Interviewer: The target is a Stress responsive A/B Barrel Domain protein from Pseudomonadota, possibly one domain of it: MIEHCVFIRFQDDVVPEKCLQLVQAFEDLQGQMDGLVSISAGHNTPFEAKSHGFEYGFIARFTSNKALLAYQADPRHQVLGAALVAHAQGGLDGIFVFDLAHS

The starting minibinder is: QKRLSAEERERLSRFRRSFTKEILRSFSPEEVEAFRNAFEEQARDYRENLERTSDPEEARFYRELIESFTNNFQEFFPELLEAFR

In silico complex, binder last:
């Protein structure tokens, strides 16, 4: 199992409703790809104030590295990903990705 | 593991392209420009990572992403081909 964690530091002028909309759009990919178990999108609950500006994101769960690659190569994901980059502070610098492999 | 026929793969590809076109058509001219720049930035990043890596598995990963990016979007963003040169 792989937890594909993607968190975004959006530009200051992107309003919260748009930020949430942009990450929640990824949930439309649920049930559309083999090996994609789930996608959950939302915002940080800043209890510890350690997000470093990455206040929105999603976690996509995959059965394998092969499934993750197929997802990343899908044009629907690529459009949604480019939309994140276009609204992120500093482009790709505002995108944090962590792939957690577990049993 | 179920294998898709060539016809089934083409039908899914057409569906995916239609989904992409619908999203892009909703964008303002300013959003389209920002979107194009983001695509170019991503394409350059994949190429730079492909050039930097010595791991065959990682190289194959980026090569597949570059190919998919080009195949999926050259109709909409011809400049992606130049970003991979």
């Amino acid at each position: 199992m792989i937890e594909h964690c993607v968190f975004i530091r959006f530009q200051d002028d992107v309003v919260p409703e748009k930020c949430l909309q942009l990450v929640q759009a990824f949930e439309d990919l649920q049930g559309q790809m083999d090996g994609l178990v789930s996608i959950s999108a939302g915002h940080n609950t800043p209890f510890e104030a350690k997000s470093h500006g990455f206040e929105y994101g999603f976690i996509a769960r995959f059965t394998s590295n092969k499934a993750l690659l197929a997802y990343q190569a899908d044009p629907r994901h690529q459009v949604l990903g480019a939309a994140l980059v276009a609204h992120a502070q500093g482009g790709l610098d505002g995108i944090f990705v962590f792939d957690l492999a577990h049993s | 593991q179920k294998r898709l026929s060539a016809e089934e793969r083409e039908r899914l590809s057409r569906f995916r392209r239609s989904f992409t076109k619908e999203i892009l058509r909703s964008f303002s001219p300013e959003e389209v420009e920002a979107f194009r720049n983001a695509f170019e930035e991503q394409a350059r990043d994949y190429r730079e990572n492909l050039e930097r890596t010595s791991d065959p598995e990682e190289a194959r990963f980026y090569r597949e992403l570059i190919e998919s990016f080009t195949n999926n979007f050259q109709e909409f963003f011809p400049e992606l081909l130049e970003a991979f040169r």

Designer: All structures and effects on binding here are computed predictions, with no laboratory measurement behind them.

Interviewer: How does the binder fare with F69T+N72M?

Designer: It scores below the starting design, which remains the incumbent. In the binder's third helix, Phe69 rests against target Gln78, while Asn72 hydrogen-bonds to Gln78 and the Ala73 backbone. The mutant has no reliable placement, perhaps because threonine offers less surface and methionine cannot replace those bonds.

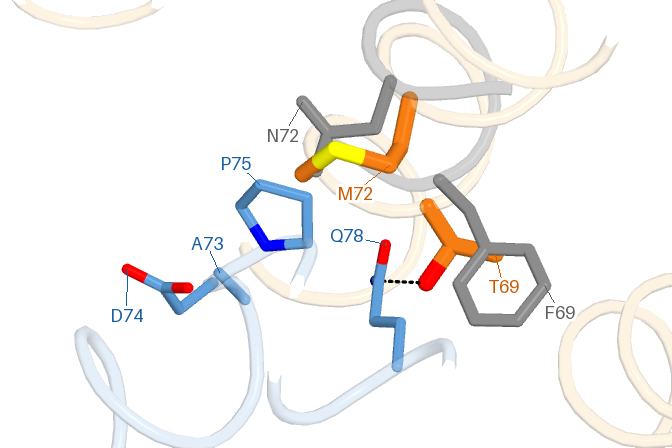
N72M+F69T near target Ala73, Pro75 and Gln78, with old side chains gray, new ones orange and target residues blue. Throughout, dashed lines are the polar contacts of just the one model drawn; only those that persist from model to model count as bonds in the text.

Interviewer: What about A38S+S68D?

Designer: That scores far below the incumbent, with an uncertain pose. Binder Ala38, in the second helix, sits against target Ala82, Val85 and Ala86, a nonpolar patch that may suit a hydroxyl poorly. Aspartate also puts a charge where binder Ser68 bonds to target Gln78. Either could be responsible.

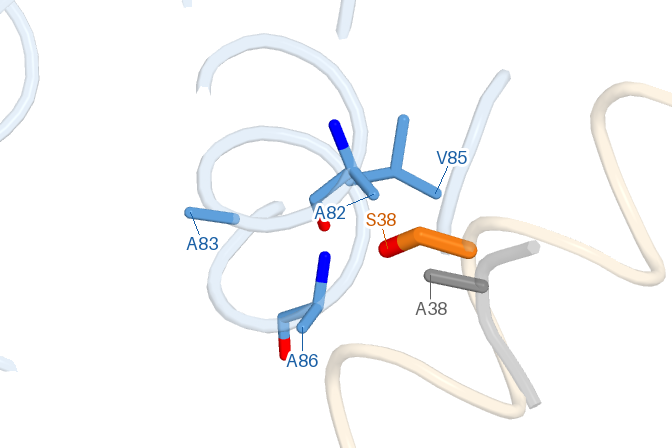
A38S overlaid on the incumbent's pose, by target Ala82, Val85 and Ala86.

Interviewer: And A34N+A38R+F69L?

Designer: Far below the incumbent, and the prediction settles on no arrangement. Binder Ala34 only grazes target Ala86. I suspect the long, charged arginine more, since it replaces a methyl group facing that nonpolar patch, though leucine also removes the ring beside target Gln78.

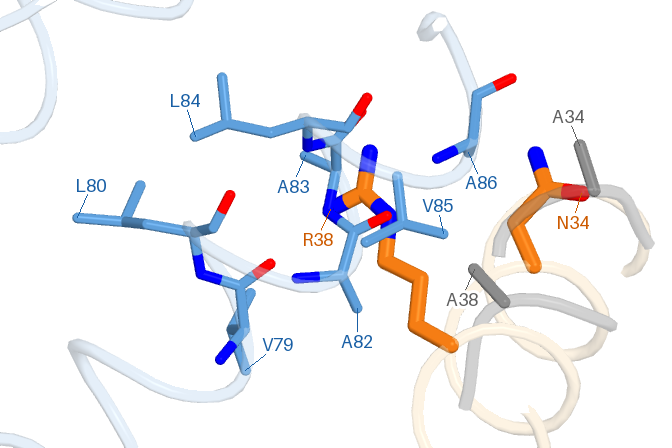
A38R+A34N overlaid on the incumbent's pose, near target Ala82, Val85 and Ala86.

Interviewer: What does A34F+E64D do?

Designer: The mutant scores far below the incumbent and cannot be placed with confidence. Binder Ala34 and Glu64 merely brush target Ala86 and Leu69, respectively, so their contacts explain little. Phenylalanine may be too bulky, and aspartate generally favors helices less than glutamate.

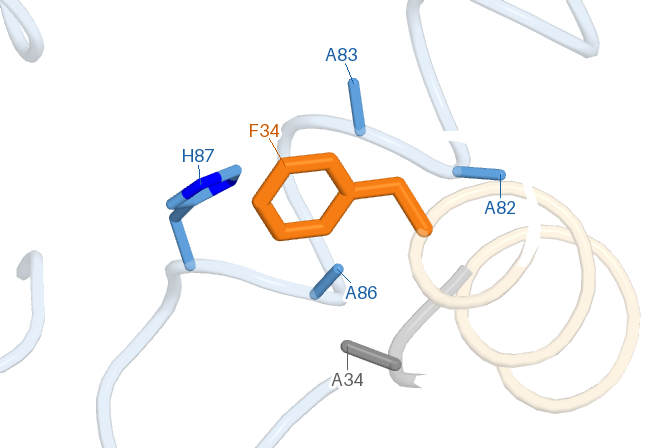
A34F overlaid on the incumbent's pose, beside target Ala86 and His87.

Interviewer: How about F35R+A38E+E41R?

Designer: This also scores far below, without a dependable pose. Binder Phe35 covers target Val79, Ala82 and Ala83, and binder Glu41 bonds to the target's Leu92 backbone. The mutant brings charges to a nonpolar face and reverses the charge at 41, all plausibly costly.

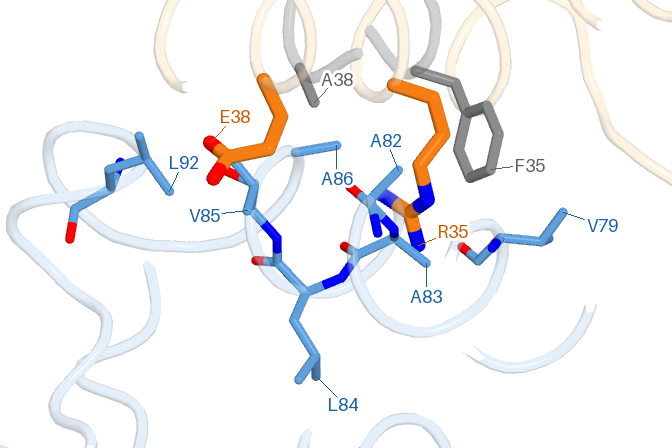
F35R+A38E overlaid on the incumbent's pose, near target Val79, Ala82, Ala83 and Ala86.

Interviewer: What happens with F27W+F73W?

Designer: It scores far above the incumbent and replaces it. Binder Phe27, in a loop, has no steady target contact, whereas tryptophan reaches Ala83 and His87. At 73, the old ring touches target Pro75, Gln78 and Val79, but the new one has no lasting contact.

The pose shifts too. In the binder's first helix, Leu12 and Phe15 meet target Arg76, while Phe19 leaves it and Thr20 leaves Val79. Trp27 may supply a new anchor, but I cannot separate its effect from Trp73's.

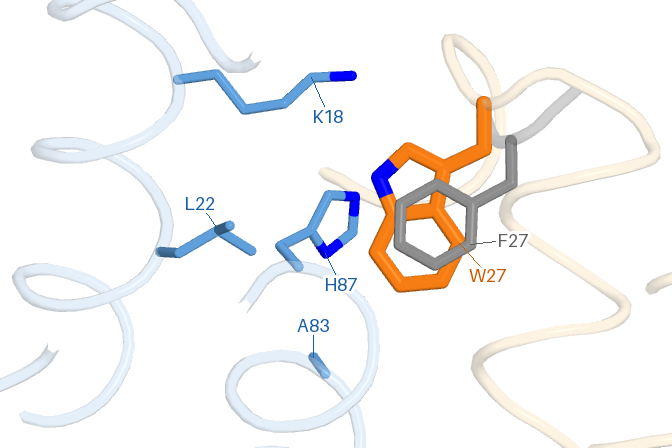
F27W near target Lys18, Ala83 and His87, with the old binder overlaid on the new pose.

Interviewer: And Q1S+F35L on that background?

Designer: The pair scores above the incumbent and is carried forward. Binder residue 1 has no steady target contact in either form. Leu35 keeps target Ala82 and Ala83 but gives up Val79, and binder Asn72 switches its backbone partner from target Ala73 to Pro75. A smaller nonpolar side chain may let the helices seat better, though the contacts offer no clear explanation.

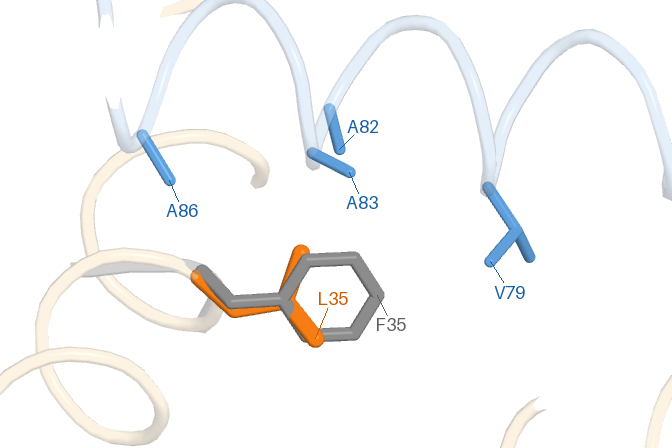
F35L beside target Val79, Ala82, Ala83 and Ala86.

Interviewer: Where does R11I+A38L+F39Y land?

Designer: Far below the incumbent, with its position unresolved. Isoleucine cannot make binder Arg11's hydrogen bond to target Gln32. Leucine adds bulk at 38, and tyrosine adds a hydroxyl where binder Phe39 meets target Val79 and Ala82. Crowding is a reasonable guess.

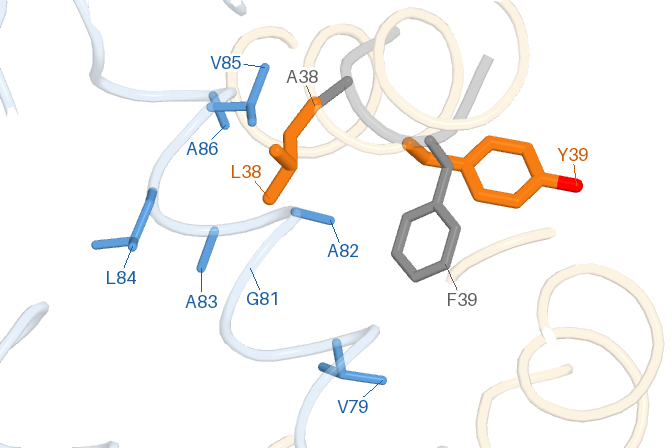
A38L+F39Y overlaid on the incumbent's pose, near target Val79, Ala82, Val85 and Ala86.

Interviewer: What of F19Y+E31Q+L65M?

Designer: It scores far below the incumbent. Binder Tyr19 keeps target Val79 and Leu80 but loses Ala83. Binder Glu31 forms a salt bridge with target Lys18 and a hydrogen bond with His87; neutral glutamine loses both, which may be the main cost. Met65 retains leucine's contacts with target Gln72 and Ala73.

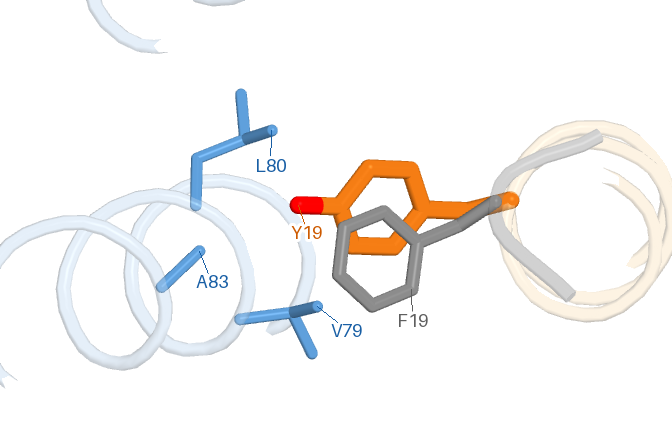
F19Y beside target Val79, Leu80 and Ala83.

Interviewer: How does L12I+S68N compare?

Designer: It scores below the incumbent. Binder Ile12 adds target Arg76 to its Pro75 contact, and Asn68 bonds to the target's Ala73 backbone where serine bonds to Gln78. Binder Phe69 trades side-chain packing for a backbone bond to Gln78, and Phe19 loses target Ala83. The lost packing may outweigh the gains.

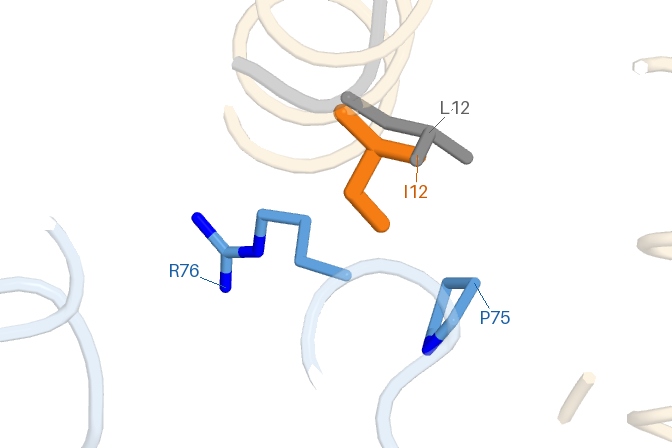
L12I next to target Pro75 and Arg76.

Interviewer: And R11Q+L35Q+N72Y?

Designer: That mutant scores far below the incumbent and has no trustworthy pose. It shortens the binder side chain that reaches target Gln32, puts a polar amide against Ala82 and Ala83, and sets a large ring where binder Asn72 bonds to Pro75 and Gln78. Any of these might disturb the fit.

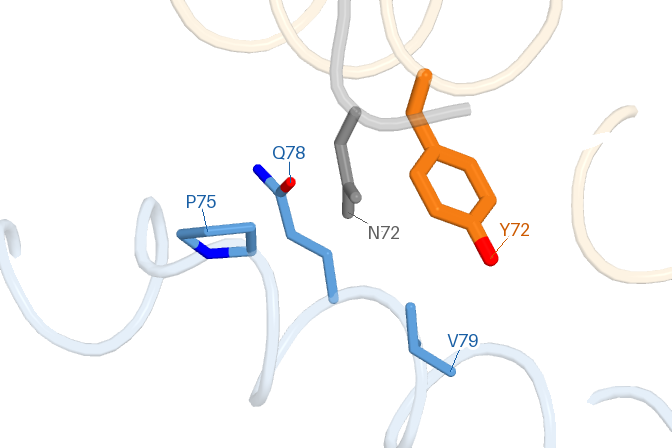
N72Y overlaid on the incumbent's pose, near target Pro75, Gln78 and Val79.

Interviewer: What comes of E31R+S68T?

Designer: A score far below the incumbent's, and an uncertain placement. Arginine puts positive charge where binder Glu31 pairs with target Lys18, so repulsion is plausible. Threonine keeps serine's hydroxyl, but its branch could be awkward beside target Gln78.

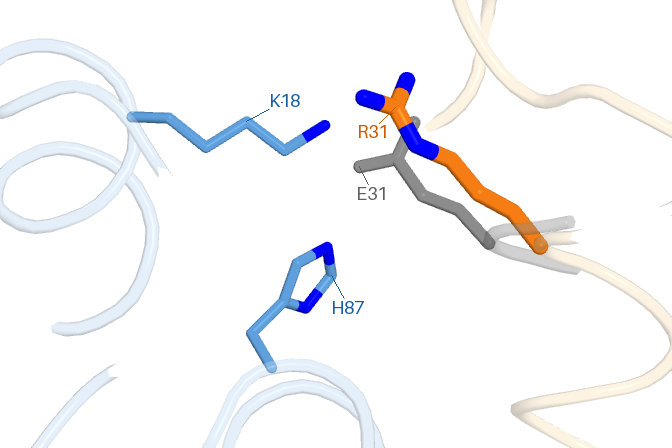
E31R overlaid on the incumbent's pose, beside target Lys18 and His87.

Interviewer: How about E41R+F61S+F69L?

Designer: It scores far below the incumbent. Binder Arg41 loses glutamate's bond to the target's Leu92 backbone and only skims Val85 and Gly91. Ser61 keeps target Leu69 but loses Gln72, while the new leucine still touches Gln78. A carboxylate can accept a hydrogen bond from a backbone NH and arginine cannot, which may explain part of the drop.

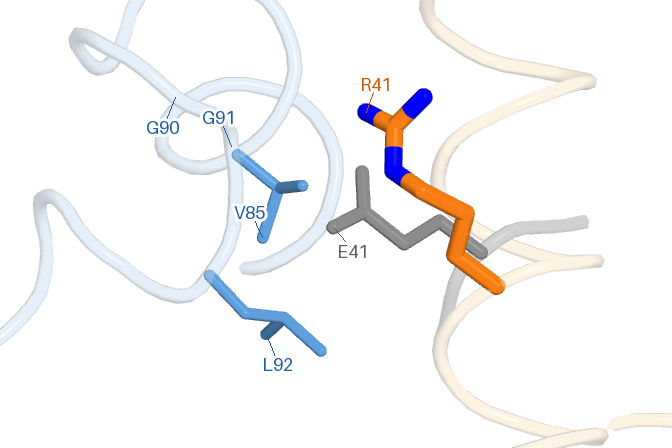
E41R near target Val85, Gly90, Gly91 and Leu92.

Interviewer: What does Q42M+F61H+S68N give?

Designer: It scores above the incumbent and takes its place. Binder Gln42 makes only glancing contact with target Val85 and Leu92, whereas methionine lies along Gly81, Ala82 and Val85, a surface suited to a flexible nonpolar chain. His61 keeps a ring against target Leu69 and adds a hydrogen bond to Gln72.

Asn68 again bonds to the target's Ala73 backbone. The backbones of binder Leu65 and Phe69 now bond to target Gln78, and binder Asn72 no longer does. Since S68N scores lower when paired with L12I, its own contribution is unclear.

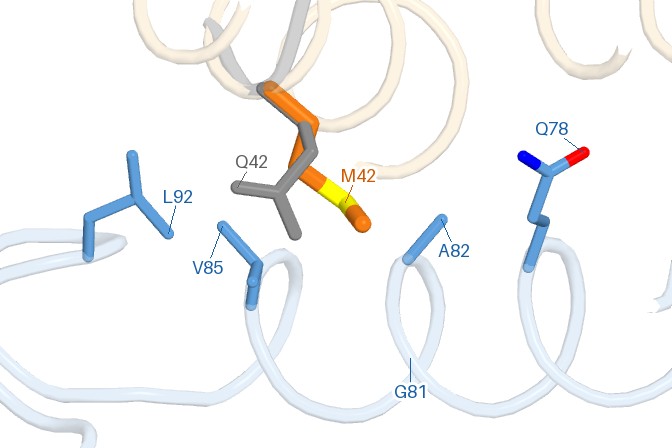
Q42M near target Gly81, Ala82, Val85 and Leu92.

Interviewer: And L65D+N72M?

Designer: Those score below the new incumbent. Binder Asp65 keeps target Ala73 and the backbone bond to Gln78 but loses Gln72, as does the hydrogen bond from binder His61. Met72 touches target Pro75 and Val79 but forfeits the bond to Pro75's backbone. The added nonpolar contact apparently does not compensate.

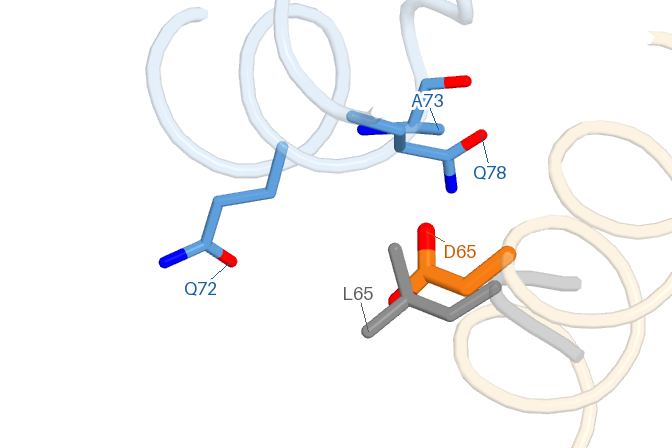
L65D beside target Gln72, Ala73 and Gln78.

Interviewer: What is the result for E22K+A38I?

Designer: It scores far below the incumbent, although binder Lys22 gains a salt bridge with target Asp28 and bonds to Gln21 through its backbone. Ile38 touches the same target residues as alanine, yet binder Phe19, Ala34 and Glu41 lose target Ala83, Ala86 and Gly91, respectively. The larger side chain may prop the helices apart.

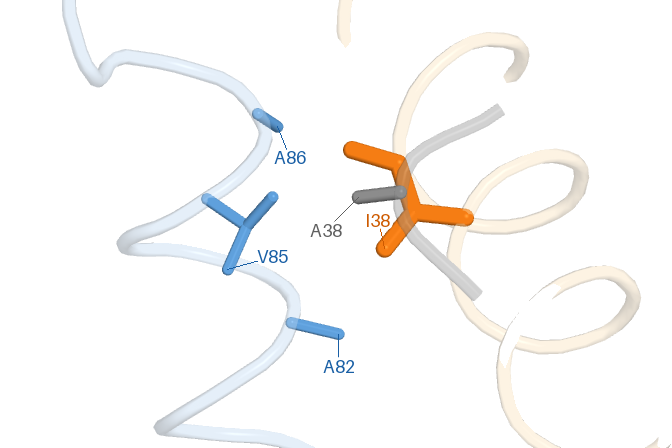
A38I against target Ala82, Val85 and Ala86.

Interviewer: How does L12I+N72A do?

Designer: The pair scores far below the incumbent. Binder Ile12 moves from target Pro75 to Arg76, and Ala72 loses both the packing and the hydrogen bond with Pro75, leaving a faint touch on Gln78. Binder Phe15 also loses target Val79. Letting go of Pro75 seems a likely cost.

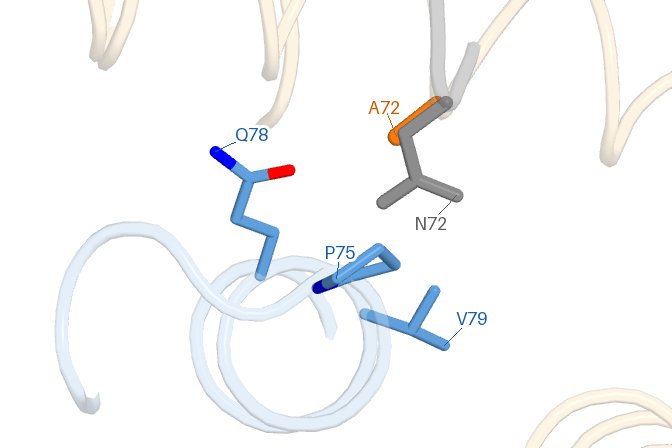
N72A near target Pro75, Gln78 and Val79.

Interviewer: And E64A+L65I+F76L?

Designer: This scores below the incumbent. Binder Ile65 preserves leucine's contacts, but the shorter Ala64 and Leu76 no longer reach target Ala73 and Val79, respectively. That suggests these flanking contacts contribute.

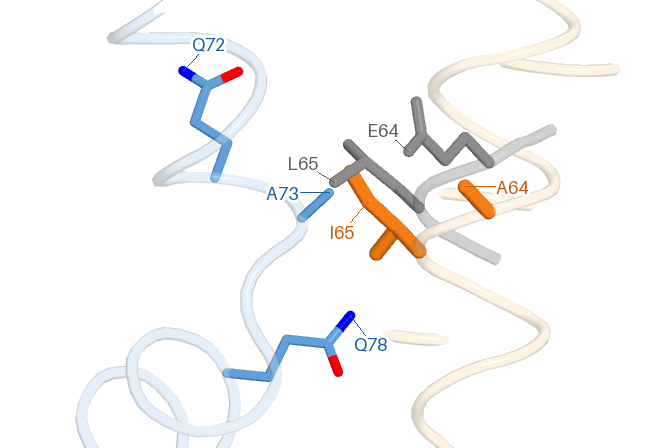
L65I+E64A near target Gln72, Ala73 and Gln78.

Interviewer: Which design is best overall?

Designer: The incumbent carrying Q1S+F27W+F35L+Q42M+F61H+S68N+F73W. It scores far above the start, and its predicted interface is confident.

Its sequence is: SKRLSAEERERLSRFRRSFTKEILRSWSPEEVEALRNAFEEMARDYRENLERTSDPEEARHYRELIENFTNNWQEFFPELLEAFR

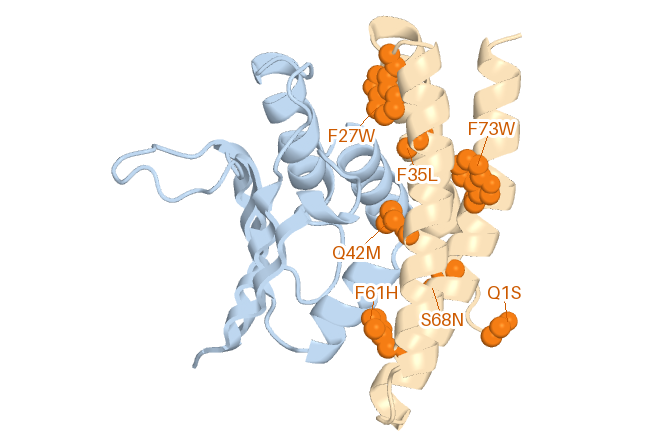
The whole final complex, with the target pale blue, the binder pale orange and side chains that differ from the start as orange spheres.

Interviewer: So what does this target want from a binder?

Designer: The predictions favor nonpolar coverage of the target's helical face from Val79 to Ala86. The binder supplies it with Phe15, Phe19, Leu35, Phe39, Met42 and Phe76, while Trp27 extends to target His87. Small alanines appear to suit binder positions 34 and 38, and every mutant that changes 38, whether to a polar, charged or bulky residue, scores far lower.

Around that core, they favor specific polar partners: binder Glu31 for target Lys18 and His87, Glu41 for the Leu92 backbone, His61 for Gln72, and Asn72 for the Pro75 backbone. Binder Asn68 bonds to the target's Ala73 backbone, while Leu12, Leu65 and Phe69 provide packing against target Pro75, Ala73 and Gln78, respectively.

They argue against polar side chains at binder position 35, losing the negative charge at 31 or 41, and replacing Asn72. Because the substitutions all come in combinations, these preferences are inferences from patterns across mutants.